Designing a nanobody against holo-[acyl-carrier-protein] synthase

The target is bacterial holo-[acyl-carrier-protein] synthase, the enzyme that attaches a phosphopantetheine arm to acyl carrier protein. The site considered here is mostly helical, with aromatic and aliphatic side chains lying among charged ones.

Target sequence: MKGVGIDIISVKRIKDLIETYGERFLNRVFTENEIEYSKKIFNYAEAFAGRFAAKEAIIKVKGKMIPFKKIEILNMDDGKPYAKGFENINISISHEREFAVAIAIEMEYDEFVSKK

Starting nanobody sequence: QVQLQESGGGLVQAGGSLRLSCAASGRTSSIFATGWYRQAPGKEREFVATIIIFDLENYADSVKGRFTISRDNAKNTVYLQMNSLKPEDTAVYYCAAGTSRSITGGGISESEYQYWGQGTQVTVSS

Structure prediction before any mutation:
Amino acid sequence: MKGVGIDIISVKRIKDLIETYGERFLNRVFTENEIEYSKKIFNYAEAFAGRFAAKEAIIKVKGKMIPFKKIEILNMDDGKPYAKGFENINISISHEREFAVAIAIEMEYDEFVSKK
Amino acid sequence: QVQLQESGGGLVQAGGSLRLSCAASGRTSSIFATGWYRQAPGKEREFVATIIIFDLENYADSVKGRFTISRDNAKNTVYLQMNSLKPEDTAVYYCAAGTSRSITGGGISESEYQYWGQGTQVTVSS
């Protein structure tokens, strides 16, 4: 295990950012696919908050700034989230109405290979 | 640990322009938003403008269209370009910065900002 990142974010914080900055915020932080998926969710602020937290968690584990839009959080057929282009990083997202939390675990080459 | 230093204040005639600078030092990679606040004598400190790491800007209604906030990441500096200045713009201008943890809303409330400069005086004469 090369490192771990965790982030927790207020759903209200994300809702306030959307209200203040509108589509400019959404388009700077999220991909078109992420926006399209999240807007279909009844509690859309939770969906955006979860993705925001996952991007923050990945940035923490990498230890360097990565533009948020370059970290695309998608879902597998079973609903499991993943970060496209970050295959050595496992993520998990959980949320409750007030908060979203995400964890990112980066595997070292040895750990990645040995999981075969 | 972020330190902020304002500069660029001074005396200017109404209708004139000034550019304020806010230079950040220390752990500048942790800054999520940088904002400008001002306080005139006998008044409460008020929001002027903010810019967040996504280059998203927001302005108080009283300055919108006249003031422009911008950021130069290479110099760790945020600028406030103030055009068409009015006597009502006379105040001490404070730069403020907050991290992703402290900026819990849109970066408009001063309680969201952890780090503050000492202020620079702007005086607009008629």
């Amino acid at each position: 295990m090369k490192g771990v990142g965790i982030d927790i974010i207020s759903v209200k914080r994300i809702k306030d950012l959307i209200e203040t900055y509108g589509e400019r915020f959404l388009n700077r932080v999220f991909t078109e696919n992420e926006i399209e998926y999240s807007k279909k969710i009844f509690n859309y602020a939770e969906a955006f908050a979860g993705r925001f937290a996952a991007k923050e968690a990945i940035i923490k584990v990498k230890g360097k700034m990565i533009p948020f839009k370059k970290i695309e959080i998608l879902n597998m057929d079973d609903g499991k989230p993943y970060a496209k282009g970050f295959e050595n990083i496992n993520i998990s997202i959980s949320h409750e109405r007030e908060f979203a939390v995400a964890i990112a675990i980066e595997m070292e080459y040895d750990e990645f290979v040995s999981k075969k | 640990q972020v330190q902020l230093q304002e500069s660029g204040g001074g005396l200017v005639q109404a209708g004139g322009s000034l550019r304020l600078s806010c230079a950040a030092s220390g752990r500048t990679s942790s800054i999520f938003a940088t904002g400008w606040y001002r306080q005139a004598p006998g008044k409460e400190r008020e929001f002027v403008a903010t810019i967040i790491i996504f280059d998203l800007e927001n302005y108080a209604d009283s300055v919108k269209g006249r003031f422009t906030i911008s950021r130069d990441n290479a110099k760790n500096t945020v600028y406030l370009q103030m055009n068409s200045l009015k006597p009502e713009d006379t105040a001490v201008y404070y730069c403020a910065a907050g991290t992703s943890r402290s900026i819990t809303g849109g970066g408009i409330s001063e309680s969201e900002y952890q780090y503050w400069g000492q202020g620079t005086q702007v005086t607009v004469s008629s």

All structures here are predicted, and every change in binding is a computational model's assessment of them, not a measurement. Residues are numbered sequentially along each chain, without an antibody numbering scheme.

In the starting binder, CDR2 places F54 against target R28, V29, F52 and F68, and L56 against target Y21, R24, F25 and R28. Binder I52 and N58 also rest on Y21. From CDR1, F32 meets target F52, while CDR3 makes backbone hydrogen bonds to target R13 and Y21. Each design is built on the running best, initially this nanobody, and compared with it.

Design 1, R101→L + G106→W in CDR3, gives a large predicted loss. Binder R101 originally sits near the like charge of target K60, and G106 makes the backbone hydrogen bond to target Y21. The variant cannot be placed reliably, so its contacts are unknown. Tryptophan may be too bulky for the space beside the helix, but its effect cannot be separated from that of removing the arginine.

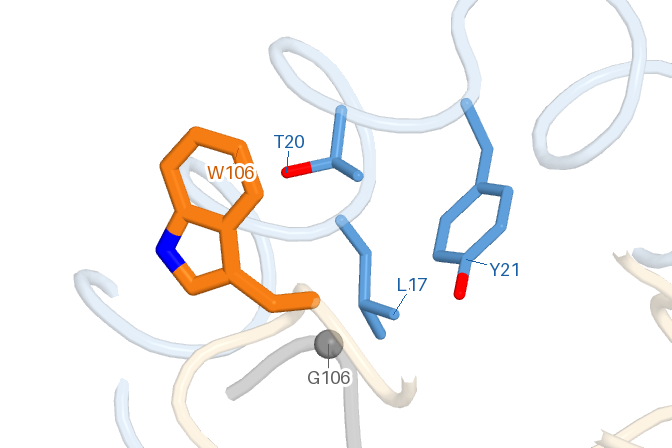
G106→W near target L17, T20 and Y21, with the old side chain in gray, the new one in orange and target residues in blue. Only one of the repeated predictions is pictured each time, with dashes for its possible hydrogen bonds; the description keeps to bonds found in a majority of the models.

Design 2, I52→F + F54→D + D55→Q in CDR2, is far less likely to bind, by the model. No dependable arrangement of the two proteins emerges. A plausible cause is binder position 54, where a small charged group replaces a ring nestled against target V29, F52 and F68. Burying a carboxylate among nonpolar groups is costly, though the other replacements may contribute.

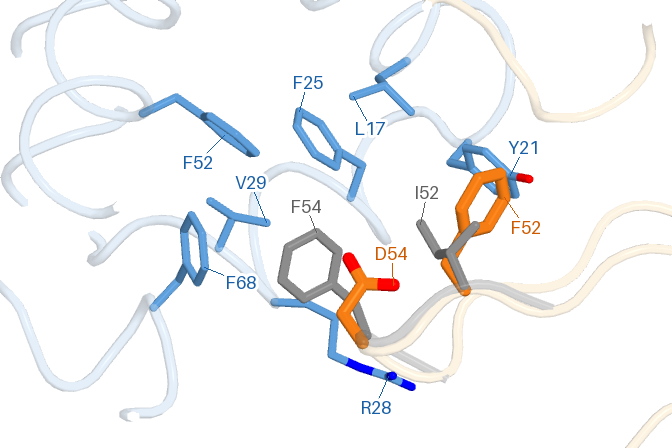
F54→D and I52→F, laid onto the earlier design's pose, with target Y21, R28, V29, F52 and F68.

With I52→T + N58→G + T104→S, design 3 has weaker predicted binding. Binder I52 and N58 both lean on target Y21 in the running best, whereas T104 only grazes target R13 and D16. The new contacts are uncertain, but trimming two side chains around one tyrosine probably leaves its ring less well covered.

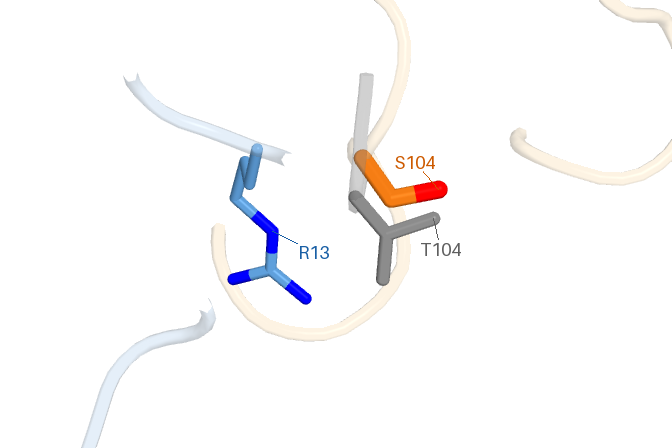
T104→S beside target R13.

Design 4 makes the single replacement I52→V, and predicted binding is about the same. Valine still rests on target Y21, and binder F32 picks up a contact with target R13. The extra carbon of isoleucine appears to matter little, and the starting nanobody remains the running best.

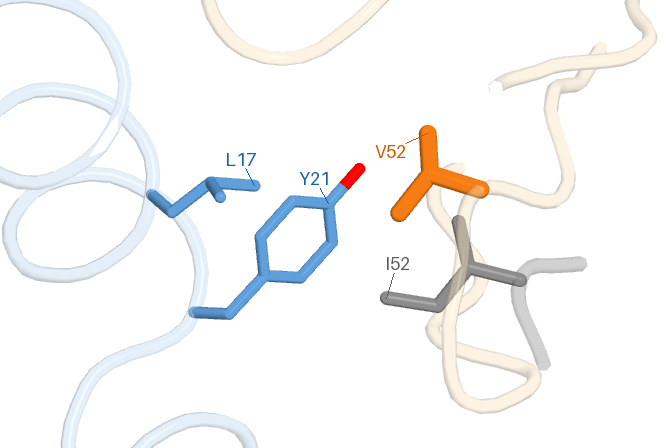
I52→V beside target L17 and Y21.

In design 5, I53→R, the modelled interaction gets stronger. This CDR2 isoleucine has no consistent contact with the target, whereas arginine forms a salt bridge with target E56 and lies against target F68. Its long chain and charged tip suit an acid with an aromatic neighbour. Binder F32 also gains the R13 contact, but that brings no benefit in design 4, so the arginine's own contacts are the likelier cause. This design becomes the running best.

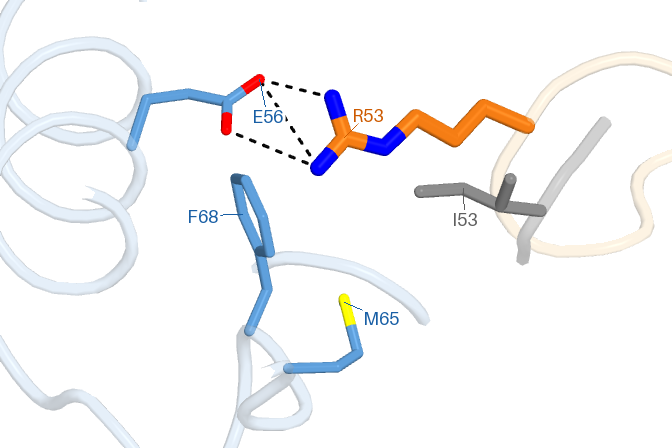
I53→R with target E56, M65 and F68.

Design 6, I52→F + L56→T + S100→D, is predicted to bind more weakly. Binder position 52 still touches target Y21, but T56 keeps only Y21 and gives up leucine's contacts with target R24, F25 and R28. Binder R53 leaves target F68, and F54 loses its backbone hydrogen bond to R28. New contacts, including a salt bridge from binder E57 to R28 and a backbone bond from binder D100 to target R13, evidently do not compensate. The smaller, more polar residue at 56 is a reasonable suspect.

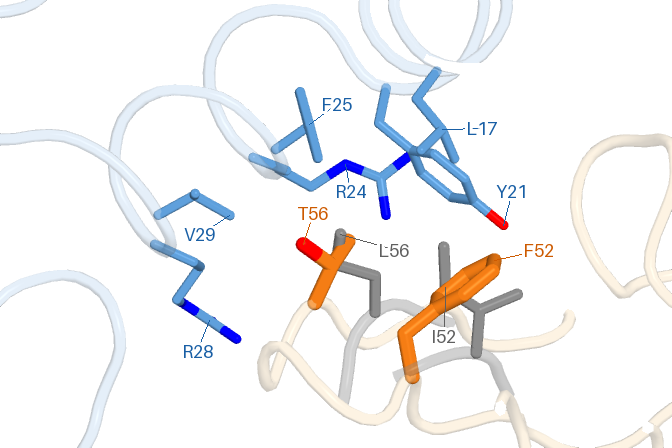
L56→T and I52→F with target Y21, R24, F25 and R28.

A large predicted loss follows F54→L + D55→E + T104→S in design 7. In the running best, binder F54 sits among target F25, V29, F52 and F68, and both it and D55 make backbone hydrogen bonds to target R28. The model finds no trustworthy placement for the variant. Leucine is also nonpolar, so ring size and shape may matter, although the accompanying replacements leave this unproven.

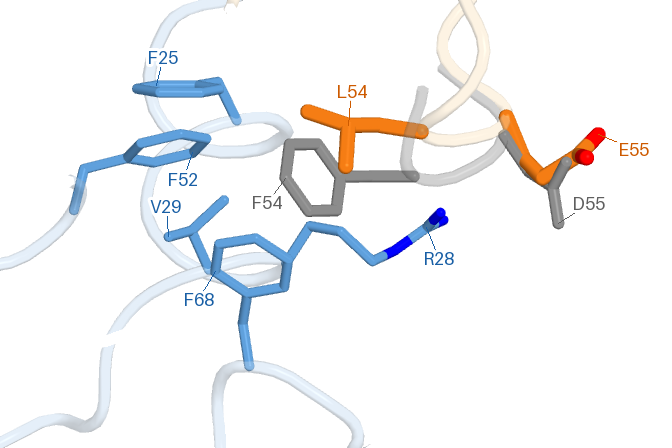
F54→L and D55→E with target F25, R28, V29, F52 and F68.

Design 8 carries F54→P alone, and the modelled interaction gets much weaker. Its contacts cannot be assigned with confidence, but the loss now belongs to one position. Proline removes the aromatic surface facing the target's phenylalanines and restricts the loop backbone, and either effect could be damaging.

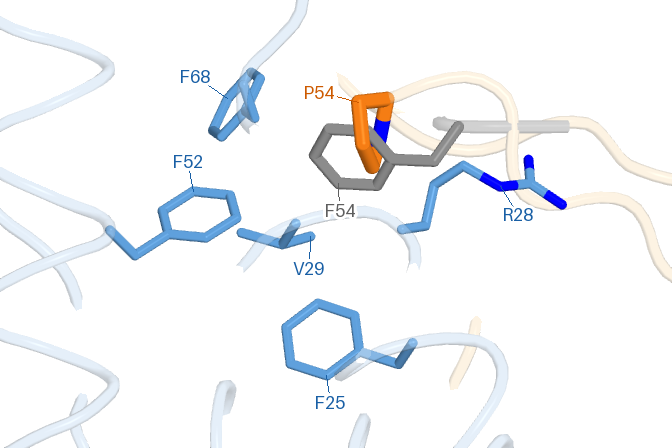
F54→P with target F25, R28, V29, F52 and F68.

For design 9, F32→I + T50→L + F54→Y, predicted binding is much weaker. Beforehand, binder F32 lies against target R13 and T50 just brushes target Y21; afterwards there is no reliable complex to inspect. Tyrosine preserves the ring at 54 but adds a hydroxyl that may be poorly accommodated in a nonpolar patch. The other two replacements could also be responsible.

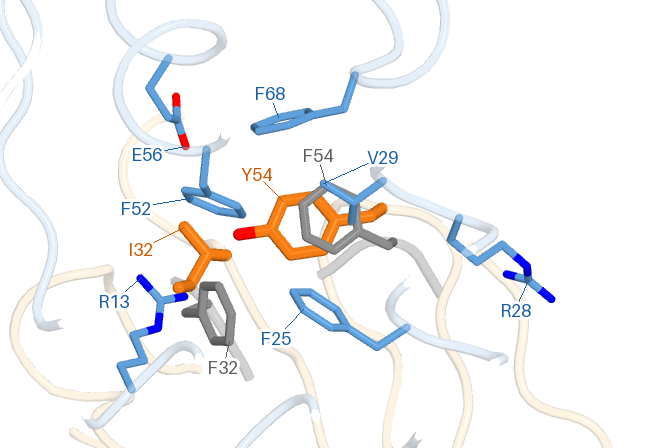
F54→Y and F32→I with target R13, F25, V29, F52 and F68.

Design 10, F54→P + D55→G + T104→S, is less likely to bind, by the model. Binder positions 54 and 55 keep their backbone bonds to target R28, and S104 settles against target R13. Proline reaches target V29 and F68 but misses F25 and F52, while binder E57 loses its backbone bond to target R24. Preserving the hydrogen bonds to R28 seems insufficient without the ring.

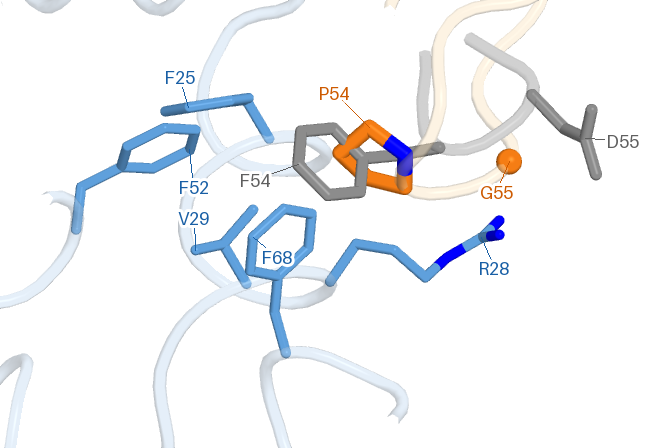
F54→P and D55→G with target F25, R28, V29, F52 and F68.

Design 11 combines I52→M + F54→R + E57→D and is predicted to bind far more weakly. In the running best these positions meet target Y21, the nonpolar patch and target R24, respectively. Where the variant sits is unresolved. As in design 2, exchanging F54 for a charged residue is a likely cause, though not an isolated one.

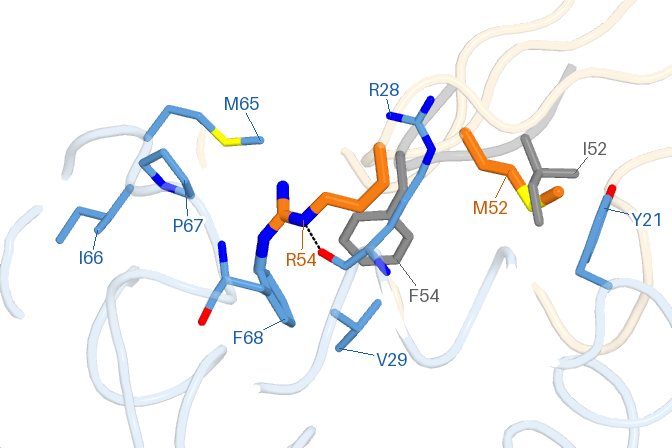
F54→R and I52→M with target Y21, R28, V29, M65 and F68.

Pairing F54→P + I103→V in design 12 brings a predicted loss. Proline again contacts target V29 and F68 without reaching F25 or F52, and binder V103 adds a backbone hydrogen bond to target R13. The loss is milder than with proline alone, but every design containing P54 falls short of the running best.

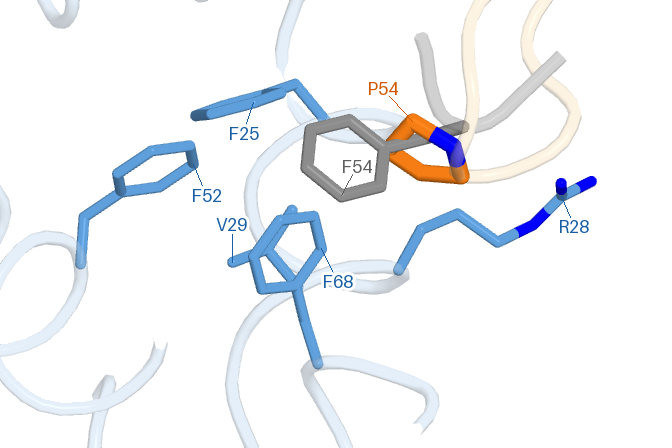
F54→P among target F25, R28, V29, F52 and F68.

Design 13, I103→V by itself, leaves the modelled interaction essentially unchanged. A glancing contact between this CDR3 residue and target R13 becomes a backbone hydrogen bond. An added bond need not help, perhaps because the same groups would otherwise bond to water. The valine is not carried forward.

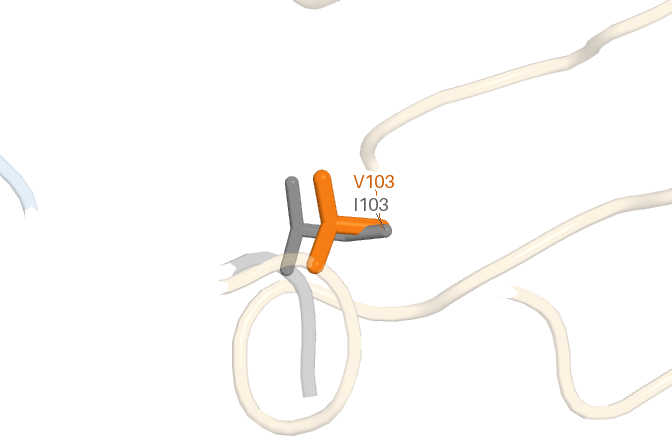
I103→V, with no target residue close enough to be drawn.

Design 14, S100→T, shows no clear predicted gain or loss. Serine and threonine both make only marginal contact with target R13, so the added methyl group apparently has little to engage. Design 5 is still the running best.

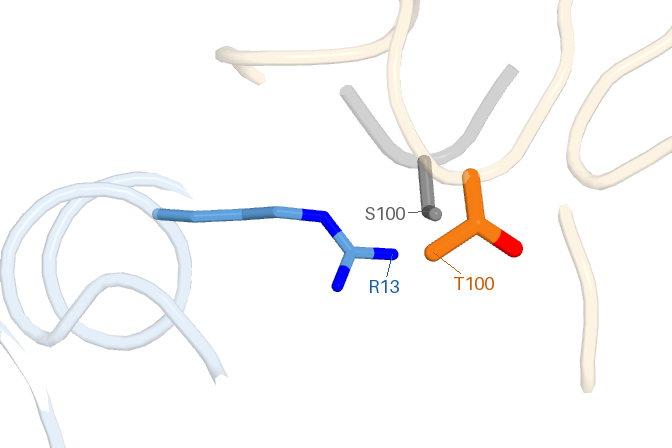
S100→T beside target R13.

Design 15, E57→D + S102→R + G106→V, is predicted to bind more tightly. Binder V106 keeps the backbone bond to target Y21 and adds side-chain contacts with target D16, L17 and T20, covering helix surface that glycine cannot. Binder D57 adds a salt bridge to its backbone bond with target R24, and G105 gains a backbone bond to target R13. Position 102 has no lasting contact before or after. The valine and the salt bridge are both plausible contributors, but neither is tested alone. All three replacements pass into the running best.

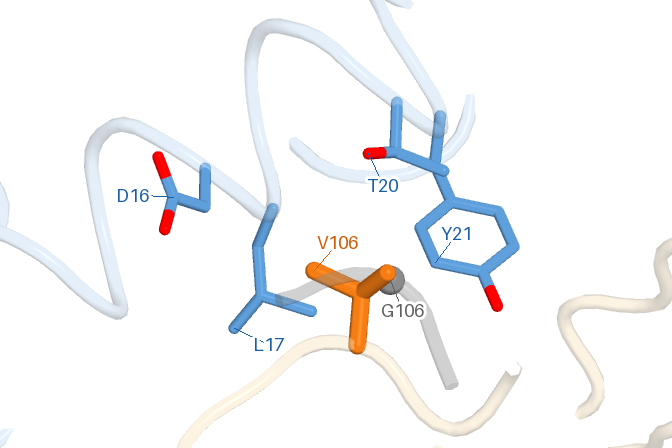
G106→V with target D16, L17, T20 and Y21.

With R53→K + D57→S + T104→V in design 16, the modelled interaction gets weaker. Lysine retains the salt bridge to target E56 but lacks arginine's contact with target F68. Serine gives up both bonds to target R24, and binder G105 loses its bond to target R13, which position 104 only skims as either residue. The loss may be spread over several of these contacts, and design 15 is kept.

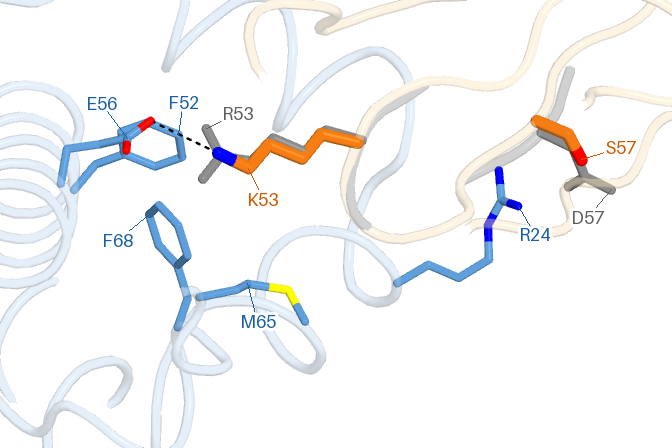
R53→K and D57→S with target R24, E56 and F68.

Design 17, D57→K + S100→N, produces a predicted gain. Binder K57 keeps the backbone bond to target R24 but loses the salt bridge, and N100 drops the backbone bond that serine makes to target R13 in the running best. Elsewhere, binder R101 gains a salt bridge with target E56, T104 a backbone bond to R13, and V106 a contact with target Y21. Meanwhile binder F32 and G105 lose their R13 contacts, and R53 leaves target F68. Contacts at the replaced positions do not explain the gain, which may come from a resettling of CDR3. Both replacements are kept.

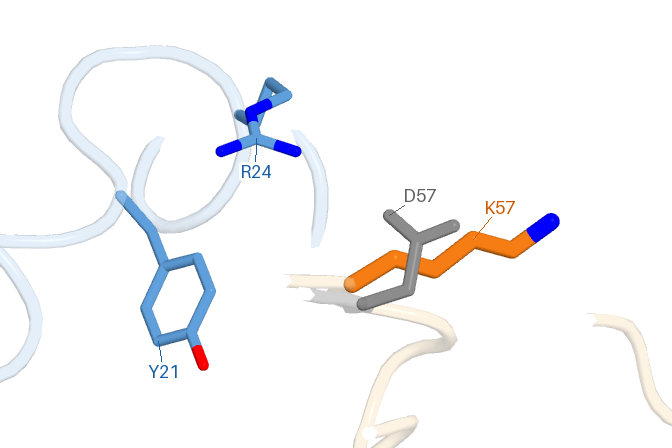
D57→K with target Y21 and R24.

Design 17 is the best overall, with much stronger predicted binding than the starting nanobody. It carries I53→R + E57→K + S100→N + S102→R + G106→V.

Final nanobody sequence: QVQLQESGGGLVQAGGSLRLSCAASGRTSSIFATGWYRQAPGKEREFVATIIRFDLKNYADSVKGRFTISRDNAKNTVYLQMNSLKPEDTAVYYCAAGTNRRITGVGISESEYQYWGQGTQVTVSS

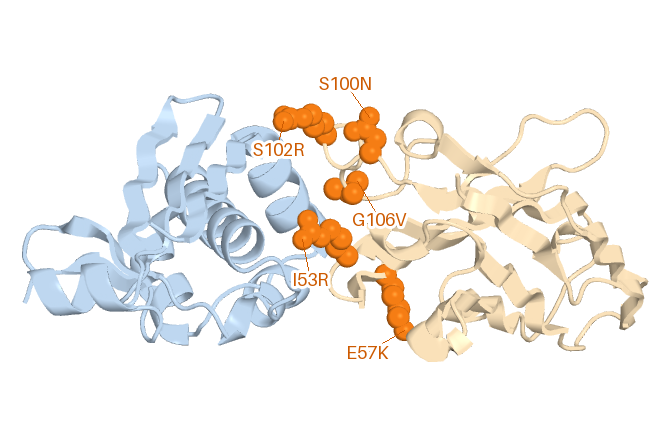
The whole final complex, with the target in pale blue, the binder in pale orange and side chains that differ from the start as orange spheres.

Against this target, the predictions favor a nonpolar core supplied by CDR2. Binder position 54 is best served by phenylalanine, lying against target R28, V29, F52 and F68. Leucine at binder 56 spans target Y21, R24, F25 and R28, while isoleucine or valine at 52 joins binder N58 in covering Y21. Beside this core, arginine at binder 53 reaches target E56 and is the only replacement to give a predicted gain on its own.

In CDR3, the favored design has a compact nonpolar side chain, valine, at 106 against the target helix from D16 to Y21. Binder R101 pairs with target D7 and E56. Backbone hydrogen bonds tie binder 102 and 104 to target R13, just as they tie 54 and 55 to target R28 and 57 to target R24. An acidic side chain at 57 does not appear necessary.

The predictions argue most strongly against replacing binder F54, since every design that does so loses ground, although only proline is tested alone. On the less direct evidence of combined replacements, they also discourage shrinking binder L56 or N58, and putting tryptophan at 106 while removing R101.